# Substitutions at the interface of a nanobody and a DUF3870 protein

The target is a bacterial DUF3870 domain-containing protein.

Target sequence: MATKRKNPLGGGKMKPAKDVIYVVGHARLPSETTAKQVYEILSLGLALDRETKRILEVSCTTLPPYGNEFIRELLLGKKIDEDFKTIGEEIRSHYICRTRNALLAALEDLLKRLREHEKRT

Starting nanobody, numbered sequentially along the chain: QVQLQESGGGLVQAGGSLRLSCAASGNISSSNTMGWYRQAPGKEREFVAAITSYGKTFYADSVKGRFTISRDNAKNTVYLQMNSLKPEDTAVYYCASFRVFYWGQGTQVTVSS

A model of the two together, with the target as the first chain:
Amino acid sequence: MATKRKNPLGGGKMKPAKDVIYVVGHARLPSETTAKQVYEILSLGLALDRETKRILEVSCTTLPPYGNEFIRELLLGKKIDEDFKTIGEEIRSHYICRTRNALLAALEDLLKRLREHEKRT
Amino acid sequence: QVQLQESGGGLVQAGGSLRLSCAASGNISSSNTMGWYRQAPGKEREFVAAITSYGKTFYADSVKGRFTISRDNAKNTVYLQMNSLKPEDTAVYYCASFRVFYWGQGTQVTVSS
């Protein structure tokens, strides 16, 4: 029984920018084509607690099989700004893949976008 | 498609304990990170605790050492054991699924001094 509860929306979809924000960082990967220089984009998305910047969810494109779950487990629970150095160290030590440098670059891009967002709010 | 049902809220004396439950149904799998937020009257909703699919837990500083989050994947249910409750823990507690970005409807916890 849901008596006396103020429920402006009830249960349902989270509203960005109130409690949780979603930030995406990008980096280029060179394609292996010989005809012309073409690149893929690695996109790293993080759902962050707005107040603490704690990582609540992770998604990433262009990772090898099972790589998303592995990177997710390295990152979940860490604070993207306070733990940035630790996140980088964990990836360098435990993620041995040609996408590693792009992932690190996407993390840097993501933090830059987050800091730009914070200046406007 | 997604339903999150909280239970276990109520009135409790300071120093007491409560256990909240959140049963998940629909398109929620055991791979989701699940957790709890809370909102006290007149305040913004704040993070409390979360648990990953593999059992990694993390907590807001204000509840560390007093609250324990756990999950039972067979029942698709997440629990929040709240010990040593304080009046400042009084809030509506919302279960959340962060992979599909859903809230439950909330359960009231009231801690009397």
């Amino acid at each position: 029984m849901a008596t006396k509860r103020k429920n402006p929306l009830g249960g349902g979809k989270m509203k960005p920018a109130k409690d949780v924000i979603y930030v995406v960082g990008h980096a280029r990967l060179p394609s292996e084509t010989t005809a012309k220089q073409v690149y893929e984009i690695l996109s790293l998305g993080l759902a962050l607690d707005r107040e603490t910047k704690r990582i609540l969810e992770v998604s990433c494109t262009t990772l090898p099989p099972y790589g998303n779950e592995f990177i997710r487990e390295l990152l979940l629970g860490k604070k993207i700004d306070e733990d940035f150095k630790t996140i980088g160290e964990e990836i360098r030590s435990h993620y041995i893949c040609r996408t590693r440098n792009a992932l690190l670059a996407a993390l840097e891009d993501l933090l830059k976008r987050l800091r730009e967002h914070e200046k406007r709010t | 498609q997604v339903q999150l049902q909280e239970s276990g809220g109520g009135l409790v004396q300071a120093g007491g304990s409560l256990r909240l439950s959140c049963a998940a149904s629909g398109n929620i799998s055991s791979s989701n990170t699940m957790g709890w937020y809370r909102q006290a009257p007149g305040k913004e909703r704040e993070f409390v605790a979360a648990i990953t699919s593999y059992g990694k837990t993390f907590y807001a500083d204000s509840v560390k050492g007093r609250f324990t989050i756990s999950r039972d994947n067979a029942k698709n249910t997440v629990y929040l054991q709240m010990n040593s409750l304080k009046p400042e823990d009084t809030a509506v507690y919302y279960c959340a699924s962060f992979r599909v970005f859903y809230w439950g409807q909330g359960t009231q916890v009231t801690v009397s001094s």

All structures and binding effects described here are model predictions rather than measurements, and experiments might show something different.

## CDR3 and the other binding loops

The first mutant, Phe98→Ile/Phe101→Ile/Tyr102→Ser, gives a large loss of predicted affinity relative to the starting design. In the original CDR3, Phe98 rests against target Met14 and Leu56, Phe101 against target Met14 and Ala47, and Tyr102 against target Gly12. The mutant cannot be placed reliably on the target. Removing three aromatic rings probably sacrifices useful packing surface, although their individual shares cannot be separated.

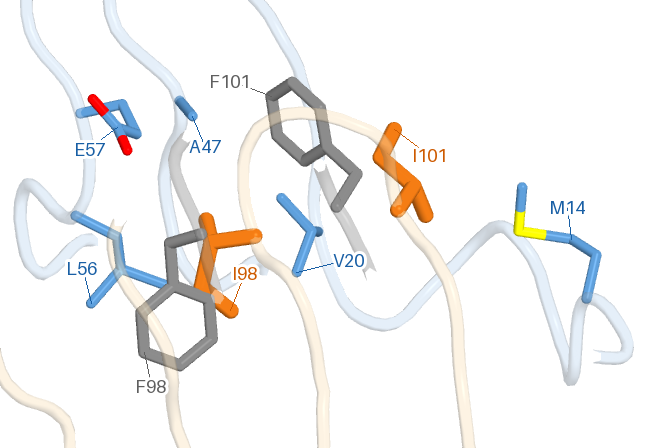
Phe101→Ile and Phe98→Ile are shown near target Met14, Val20, Ala47 and Leu56, with old side chains gray, new ones orange and target residues blue. Throughout, dashed lines are the polar contacts of just the one model drawn; a bond that most other predictions lack is treated as absent in the text.

Compared with the starting design, Thr33→Ile/Phe58→Glu/Tyr59→Leu is predicted to bind about as well. In CDR1, Thr33 hydrogen-bonds to target Glu57 and Arg72, whereas isoleucine simply lies against them and target Leu76. In CDR2, Glu58 adds a salt bridge with target Arg54, but position 59 loses its backbone hydrogen bond to that arginine. Gains and losses appear to cancel, and the substitutions are not kept.

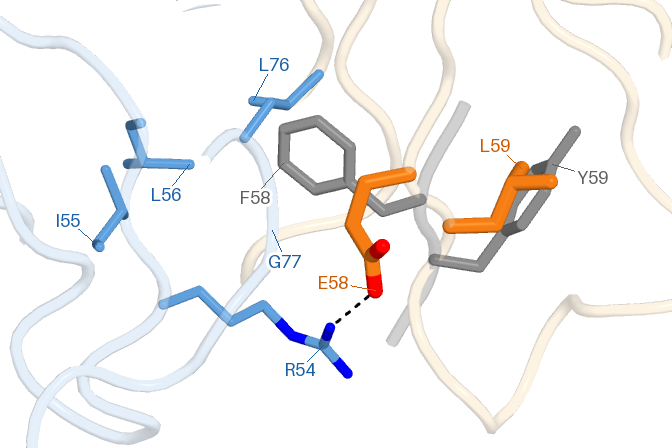
Phe58→Glu and Tyr59→Leu are shown with target Arg54, Leu56, Leu76 and Gly77.

Following Phe58→Leu/Ser97→Phe/Arg99→Ile, the modelled complex is far less stable than the starting one. Arg99 of CDR3 originally lies along target Glu57 and forms a salt bridge with target Glu69, an acidic setting that isoleucine cannot complement. The mutant also shrinks the side chain beside target Arg54 and enlarges Ser97, which only grazes target Met14. No dependable binding geometry emerges, and any of the three substitutions could be responsible.

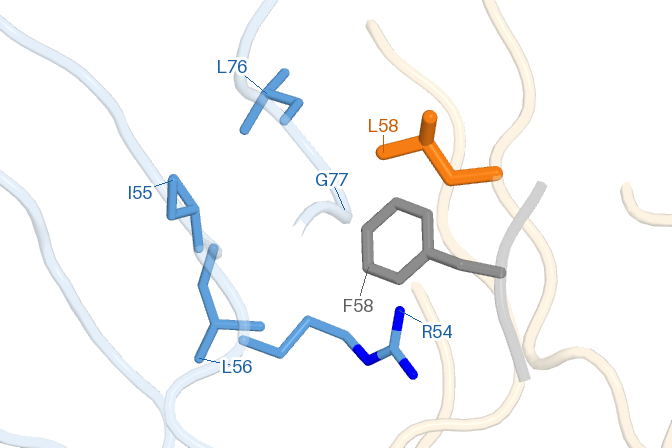
Phe58→Leu is shown with target Arg54, Leu56, Leu76 and Gly77.

The predicted affinity conferred by Asn32→Met/Ser97→Ile/Arg99→Phe trails that of the starting design by a wide margin. Asn32 in CDR1 and Ser97 in CDR3 make only glancing contact, so the clearest interaction removed is again the salt bridge of Arg99. This suggests that the target's glutamates favor a positive partner, but the mutant's placement is uncertain, and added bulk at position 32 or 97 may also matter.

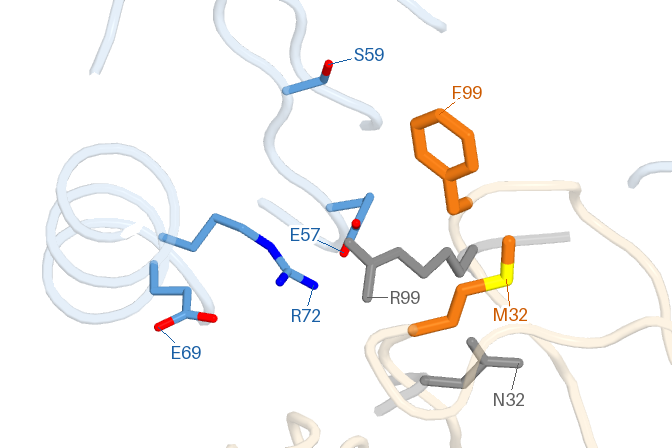
Arg99→Phe and Asn32→Met are shown with target Glu57, Ser59, Glu69 and Arg72.

## CDR2 positions 52 and 58

The single substitution Phe58→Asn brings a loss of predicted affinity from the starting level. The phenylalanine ring spans target Arg54, Leu56 and Gly77, while the asparagine mutant has no well-defined bound position. Asparagine presumably gives up this packing without placing its amide where it could form a compensating interaction.

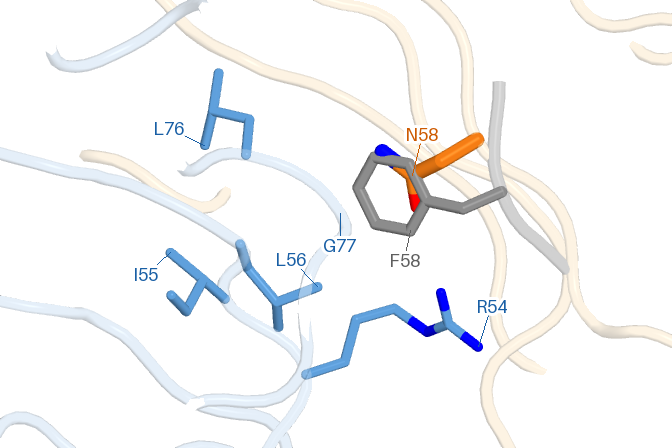
Phe58→Asn is shown with target Arg54, Leu56, Leu76 and Gly77.

Set against the starting design, Thr52→Ser is predicted to bind far better. Thr52 in CDR2 presses on target Leu76, whereas serine, which lacks its methyl group, only brushes target Glu73 and Leu76. Nearby, binder Tyr54 gains contact with target Glu69, and binder Lys56 with target Leu76. A plausible reading is that the smaller residue lets the whole loop settle against the target helix. This mutant becomes the best design so far.

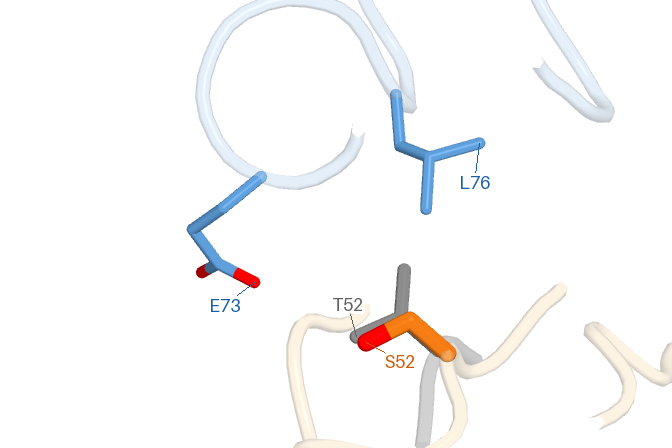
Thr52→Ser is shown with target Glu73 and Leu76.

## CDR2 in combination with CDR3

With Ser52→Leu/Ser53→Ala/Phe101→Leu, the computed complex is much less stable than that of the best design so far. In that design, Ser53 lightly touches target Arg72, and Phe101 now sits against target Val20, Tyr22 and Ala47. The mutant's own contacts cannot be assigned. Leucine may crowd position 52, where even threonine is less favorable than serine, and may cover the hydrophobic patch less well than a ring at position 101.

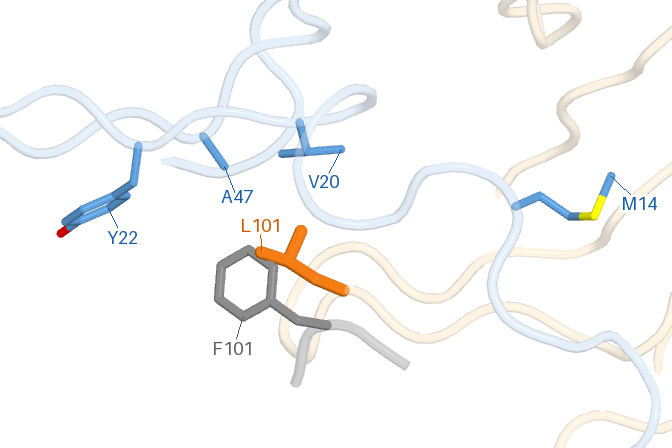
Phe101→Leu is shown with target Met14, Val20, Tyr22 and Ala47.

The expected affinity of Phe58→Asn/Phe98→Trp/Tyr102→Lys falls far below that of the best design so far. Before substitution, Phe98 fits against target Val20 and Leu56, and Tyr102 lies along target Lys13; afterwards, no trustworthy arrangement is found. Asn58 is already unfavorable alone in the starting background. Tryptophan may also be too large for its site, and Lys102 could bring like charges together.

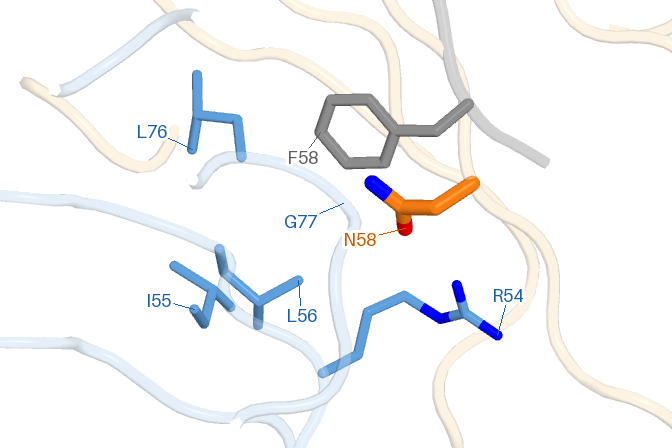
Phe58→Asn is shown beside target Arg54, Ile55, Leu56, Leu76 and Gly77.

Thr33→Ser/Lys56→Asn/Phe98→Leu produces a large drop in predicted affinity. Each substitution trims an engaged side chain. Thr33 and Phe98 both touch target Leu56, while binder Lys56 hydrogen-bonds to the backbone of target Glu73 and Leu76. Asparagine may be too short to reach that backbone, and the other two replacements offer less nonpolar surface, but the complex is too uncertain to distinguish these explanations.

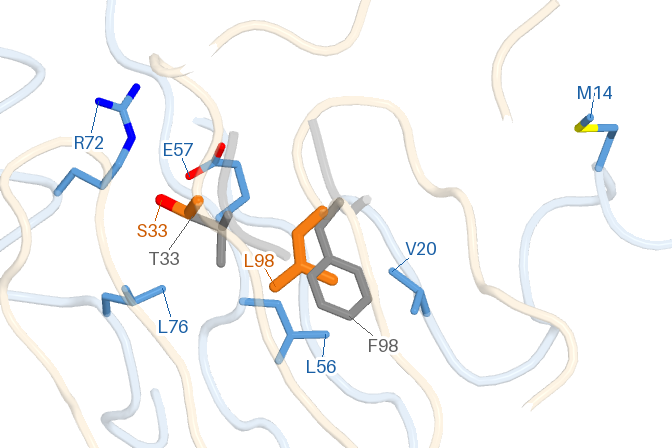
Thr33→Ser and Phe98→Leu are shown with target Val20, Leu56, Glu57 and Arg72.

Measured by prediction against the best design so far, Phe58→Thr/Tyr59→Phe/Tyr102→His is expected to bind better. Thr58 preserves contact with target Arg54 and Gly77 and adds a hydrogen bond to the arginine. Phe59 remains marginal, and His102 gives up the contact with target Lys13. Elsewhere, framework Tyr37 gains a hydrogen bond to the backbone of target Asp19, as binder Lys56 loses its bond to target Leu76. Threonine's combination of hydroxyl and methyl groups may suit this site, although its effect is not isolated. All three substitutions are carried forward with Ser52.

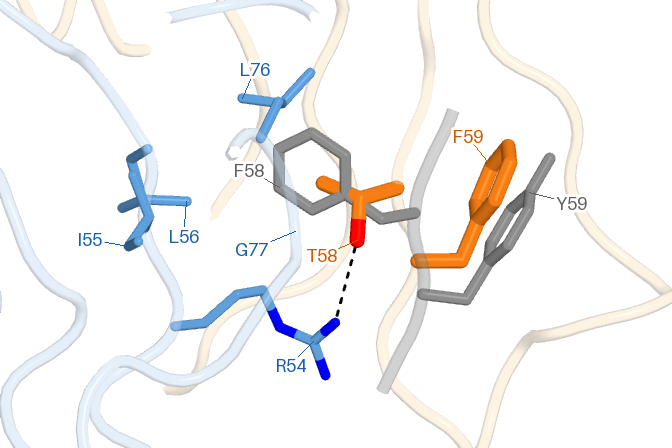
Phe58→Thr and Tyr59→Phe are shown with target Arg54, Leu56, Leu76 and Gly77.

## The CDR2 surface facing target Arg54 and Glu73

After Ser52→Lys/Lys56→Tyr/Thr58→Asp, the modelled complex is far less stable. All three replaced residues form hydrogen bonds in the best design so far: Ser52 to target Glu73, Lys56 to the backbone of that glutamate, and Thr58 to target Arg54. Although Lys52 and Asp58 look complementary in charge to those partners, the mutant finds no convincing fit. Size and geometry may outweigh charge matching here.

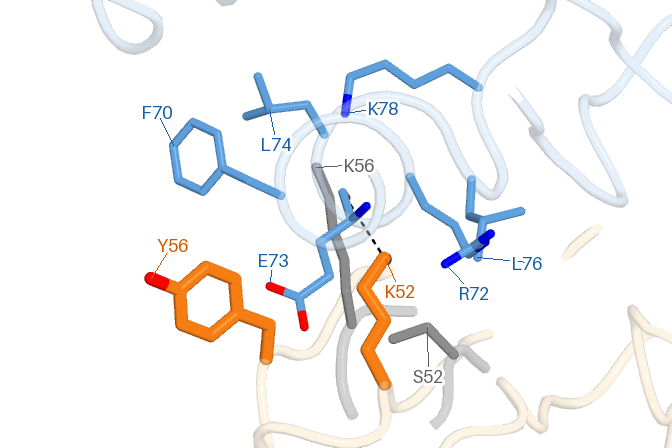
Ser52→Lys and Lys56→Tyr are shown with target Arg72, Glu73, Leu76 and Lys78.

The predicted affinity of Ser31→Gln/Thr58→Ile/Phe59→Tyr trails that of the best design so far. Ile58 lies against target Arg54, Leu76 and Gly77 but has no hydroxyl with which to bond the arginine. Binder positions 31 and 53 both lose hydrogen bonds to target Arg72, and Tyr37 loses its bond to target Asp19. These losses apparently outweigh the restored bond between binder Lys56 and target Leu76.

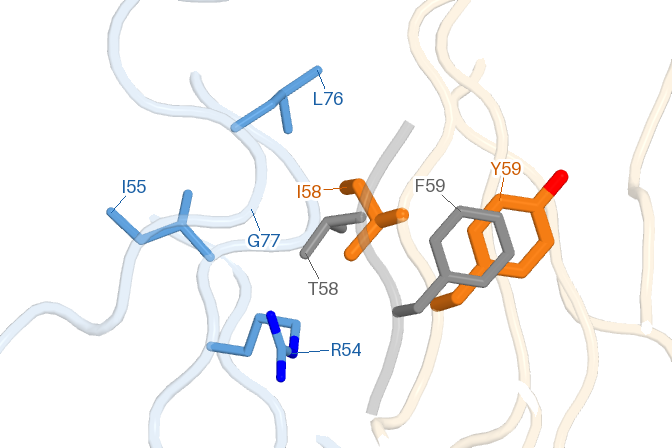
Thr58→Ile and Phe59→Tyr are shown with target Arg54, Ile55, Leu76 and Gly77.

Phe59→Trp leaves predicted affinity about unchanged. Either aromatic residue only skims target Arg54, so the larger ring seems to have little opportunity to add binding surface. The hydrogen bond between binder Tyr37 and target Asp19 disappears without evident cost, which suggests that it is not decisive alone. Phe59 is retained.

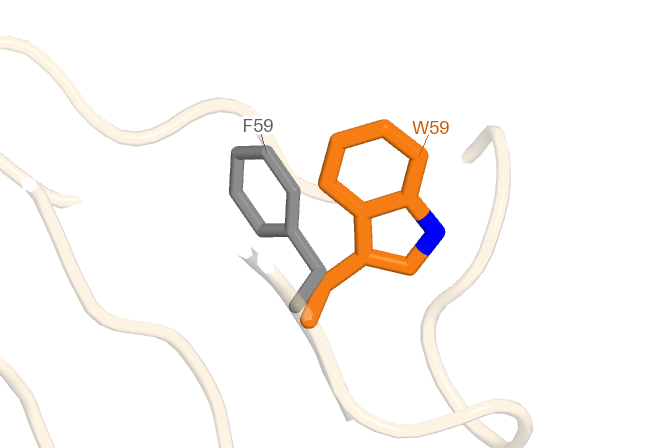
Phe59→Trp is shown with no target residue near enough to be drawn.

Relative to the best design so far, Lys56→Leu is predicted to bind far worse. Leucine maintains packing with target Glu73 and Leu76 but cannot donate lysine's hydrogen bond to the Glu73 backbone. Binder Ser52 also loses its bond to target Glu73, and Ser31 and Ser53 lose theirs to target Arg72. The lysine thus appears to support a wider polar network, which is worth more than relieving any repulsion from nearby target Lys78.

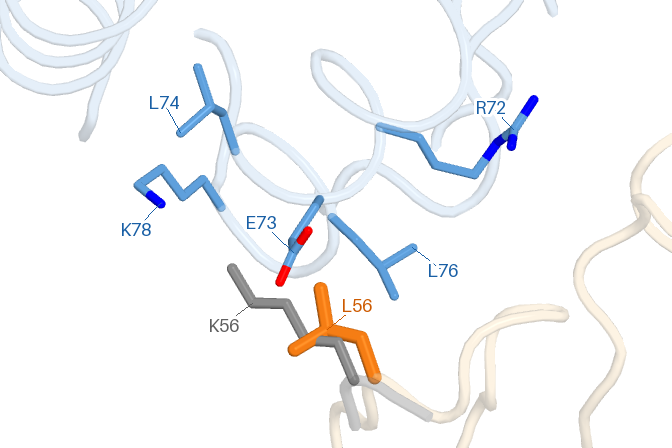
Lys56→Leu is shown with target Arg72, Glu73, Leu76 and Lys78.

## CDR1 beside target Glu57 and Arg72

Following Ser31→Leu, the computed complex is about equally stable. Ser31 hydrogen-bonds through its backbone to target Arg72, whereas Leu31 makes no lasting contact. Binder Ser53 also releases that arginine, but binder Asn32 comes to rest against it, perhaps compensating in part. The substitution is not adopted.

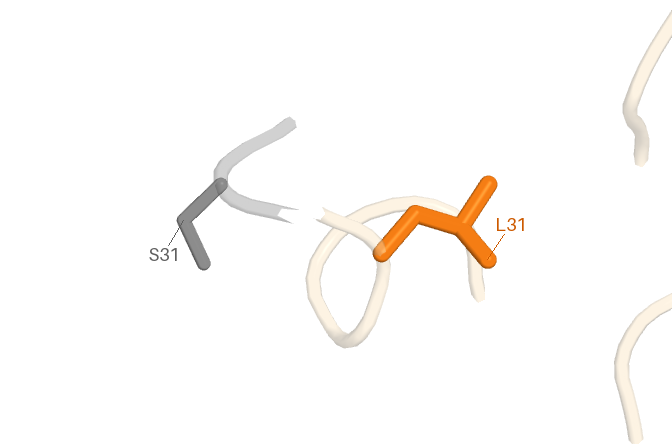
Ser31→Leu is shown with the old binder superimposed on the new pose and no target residue close enough to draw.

The modelled affinity conferred by Ser31→Gly/Asn32→Phe/Thr33→Ser falls short of that of the best design so far. Ser33 keeps threonine's hydrogen bonds to target Glu57 and the Leu56 backbone, but its packing shifts from the leucine to the glutamate. Phe32 gains no substantial contact, and binder positions 31 and 53 lose their bonds to target Arg72. New contacts from framework Trp103 to target Gly12 and Met14 seem insufficient to offset these changes.

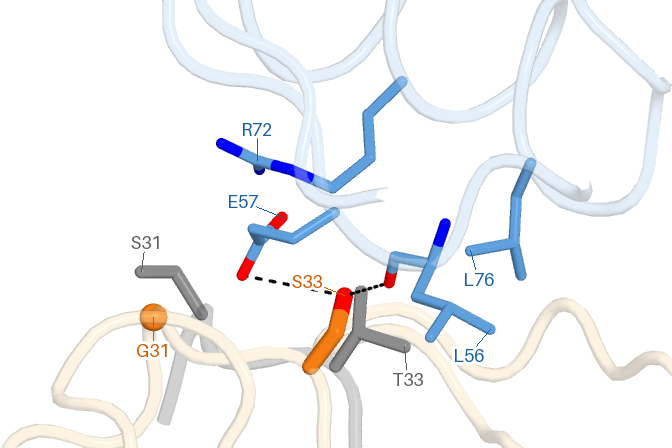
Thr33→Ser and Ser31→Gly are shown with target Leu56, Glu57, Arg72 and Leu76.

## The CDR2 tip and CDR3

Ser53→Gln/Tyr54→Leu/Val100→Asp yields a gain in predicted affinity. Gln53 gives up the hydrogen bond to target Arg72, and Leu54 stays against target Glu73 while leaving Glu69. Position 100 in CDR3 has no persistent contact before or after, and binder Phe101 parts from target Ala47. The substituted residues' own contacts therefore do not explain the gain. It may be indirect, since binder Ser31 acquires hydrogen bonds to target Glu69 and Arg72. All three substitutions join the best design so far.

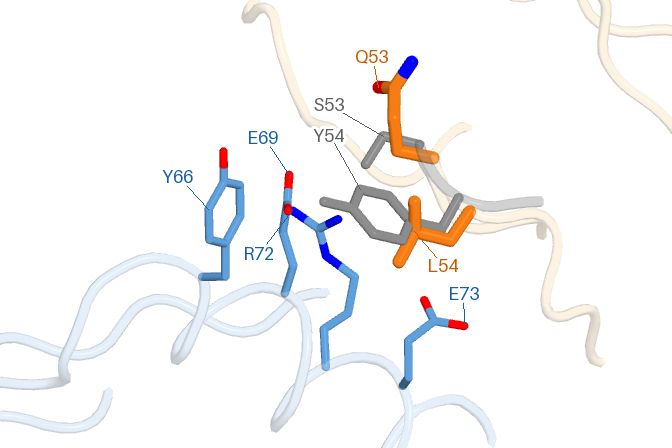
Tyr54→Leu and Ser53→Gln are shown with target Tyr66, Glu69, Arg72 and Glu73.

Against this updated design, Lys56→Phe is expected to bind much more weakly. Lysine lays its aliphatic chain along target Glu73 and Leu76 while hydrogen-bonding to the Glu73 backbone. A rigid phenyl ring cannot provide that bond, and the mutant's binding mode is unresolved. Together with the leucine mutant, this suggests that hydrophobic contact alone is insufficient at binder position 56.

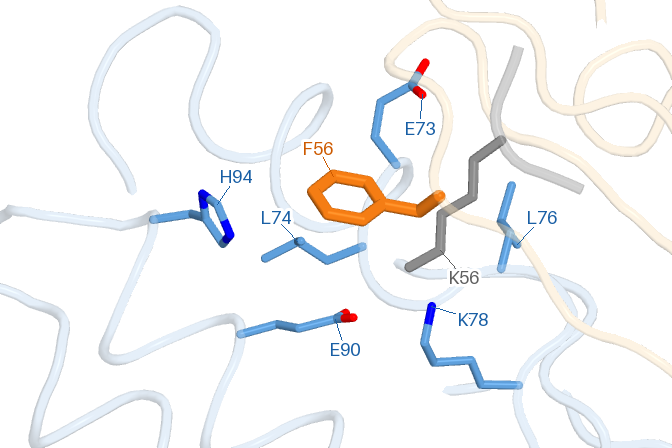
Lys56→Phe is shown with target Glu73, Leu74, Leu76 and Lys78.

With Thr57→Val/Phe98→Thr/His102→Tyr, the modelled complex is far less stable than that of the best design so far. Thr57 in CDR2 scarcely reaches target Leu76 and His102 has no regular partner, whereas Phe98 covers target Val20 and Leu56. Exchanging that ring for a small polar residue is the likeliest cause, although it is not tested alone and the new contacts cannot be established.

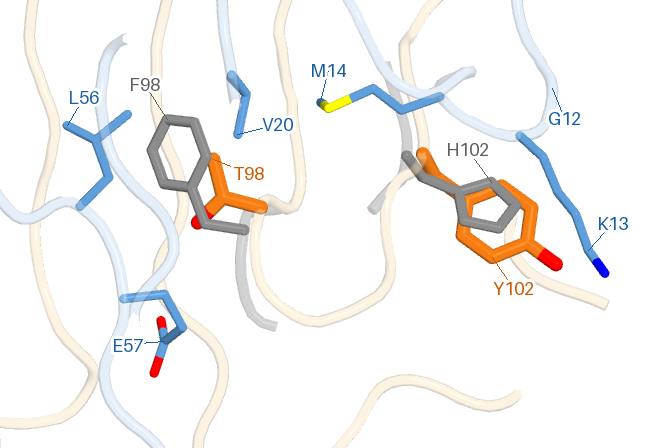
Phe98→Thr and His102→Tyr are shown with target Lys13, Met14, Val20 and Leu56.

## The interface as a whole

The best design overall carries Thr52→Ser/Ser53→Gln/Tyr54→Leu/Phe58→Thr/Tyr59→Phe/Val100→Asp/Tyr102→His. It is predicted to bind far better than the starting nanobody, and its interface is modelled with confidence.

Final sequence: QVQLQESGGGLVQAGGSLRLSCAASGNISSSNTMGWYRQAPGKEREFVAAISQLGKTTFADSVKGRFTISRDNAKNTVYLQMNSLKPEDTAVYYCASFRDFHWGQGTQVTVSS

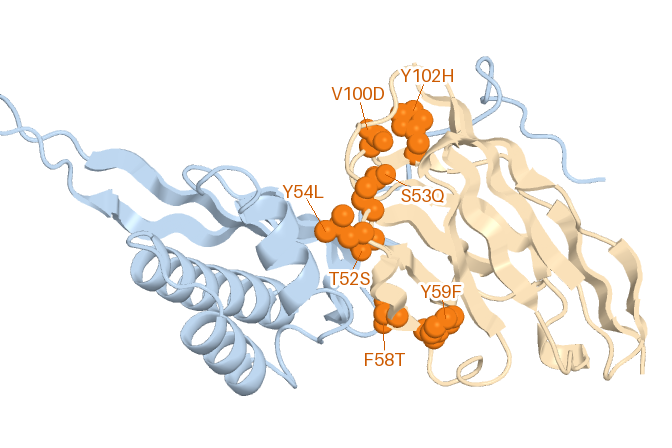
The whole final complex is shown with the target pale blue, the binder pale orange and the side chains that differ from the start as orange spheres.

The predictions favor a binder that combines closely fitted polar contacts with aromatic packing. The firmest evidence, from single substitutions, concerns the surface around target Glu73 and Leu76. It calls for a small serine at binder position 52 and a lysine at 56, whose long chain both packs and delivers a hydrogen bond to the target backbone.

The remaining preferences rest on combined substitutions and modelled contacts. Threonine suits position 58, bonding to target Arg54, and position 33, engaging target Leu56 and Glu57. In CDR3, the favored residues are Phe98 against target Val20 and Leu56, Phe101 against target Tyr22, and Arg99, whose salt bridge in the final complex is with target Glu57. Framework Tyr37, Arg45 and Phe47 extend the interface over target Asp19, Asp49, Arg54 and Leu56, but are never varied. Binder positions 31 and 59 are more tolerant, accepting leucine and tryptophan respectively.

The predictions argue against hydrophobic replacements for Lys56, asparagine at 58 and side chains larger than serine at 52. Every mutant that replaces Phe98, Arg99 or Phe101 is also predicted to bind far worse, always alongside other substitutions, so these three residues are best preserved.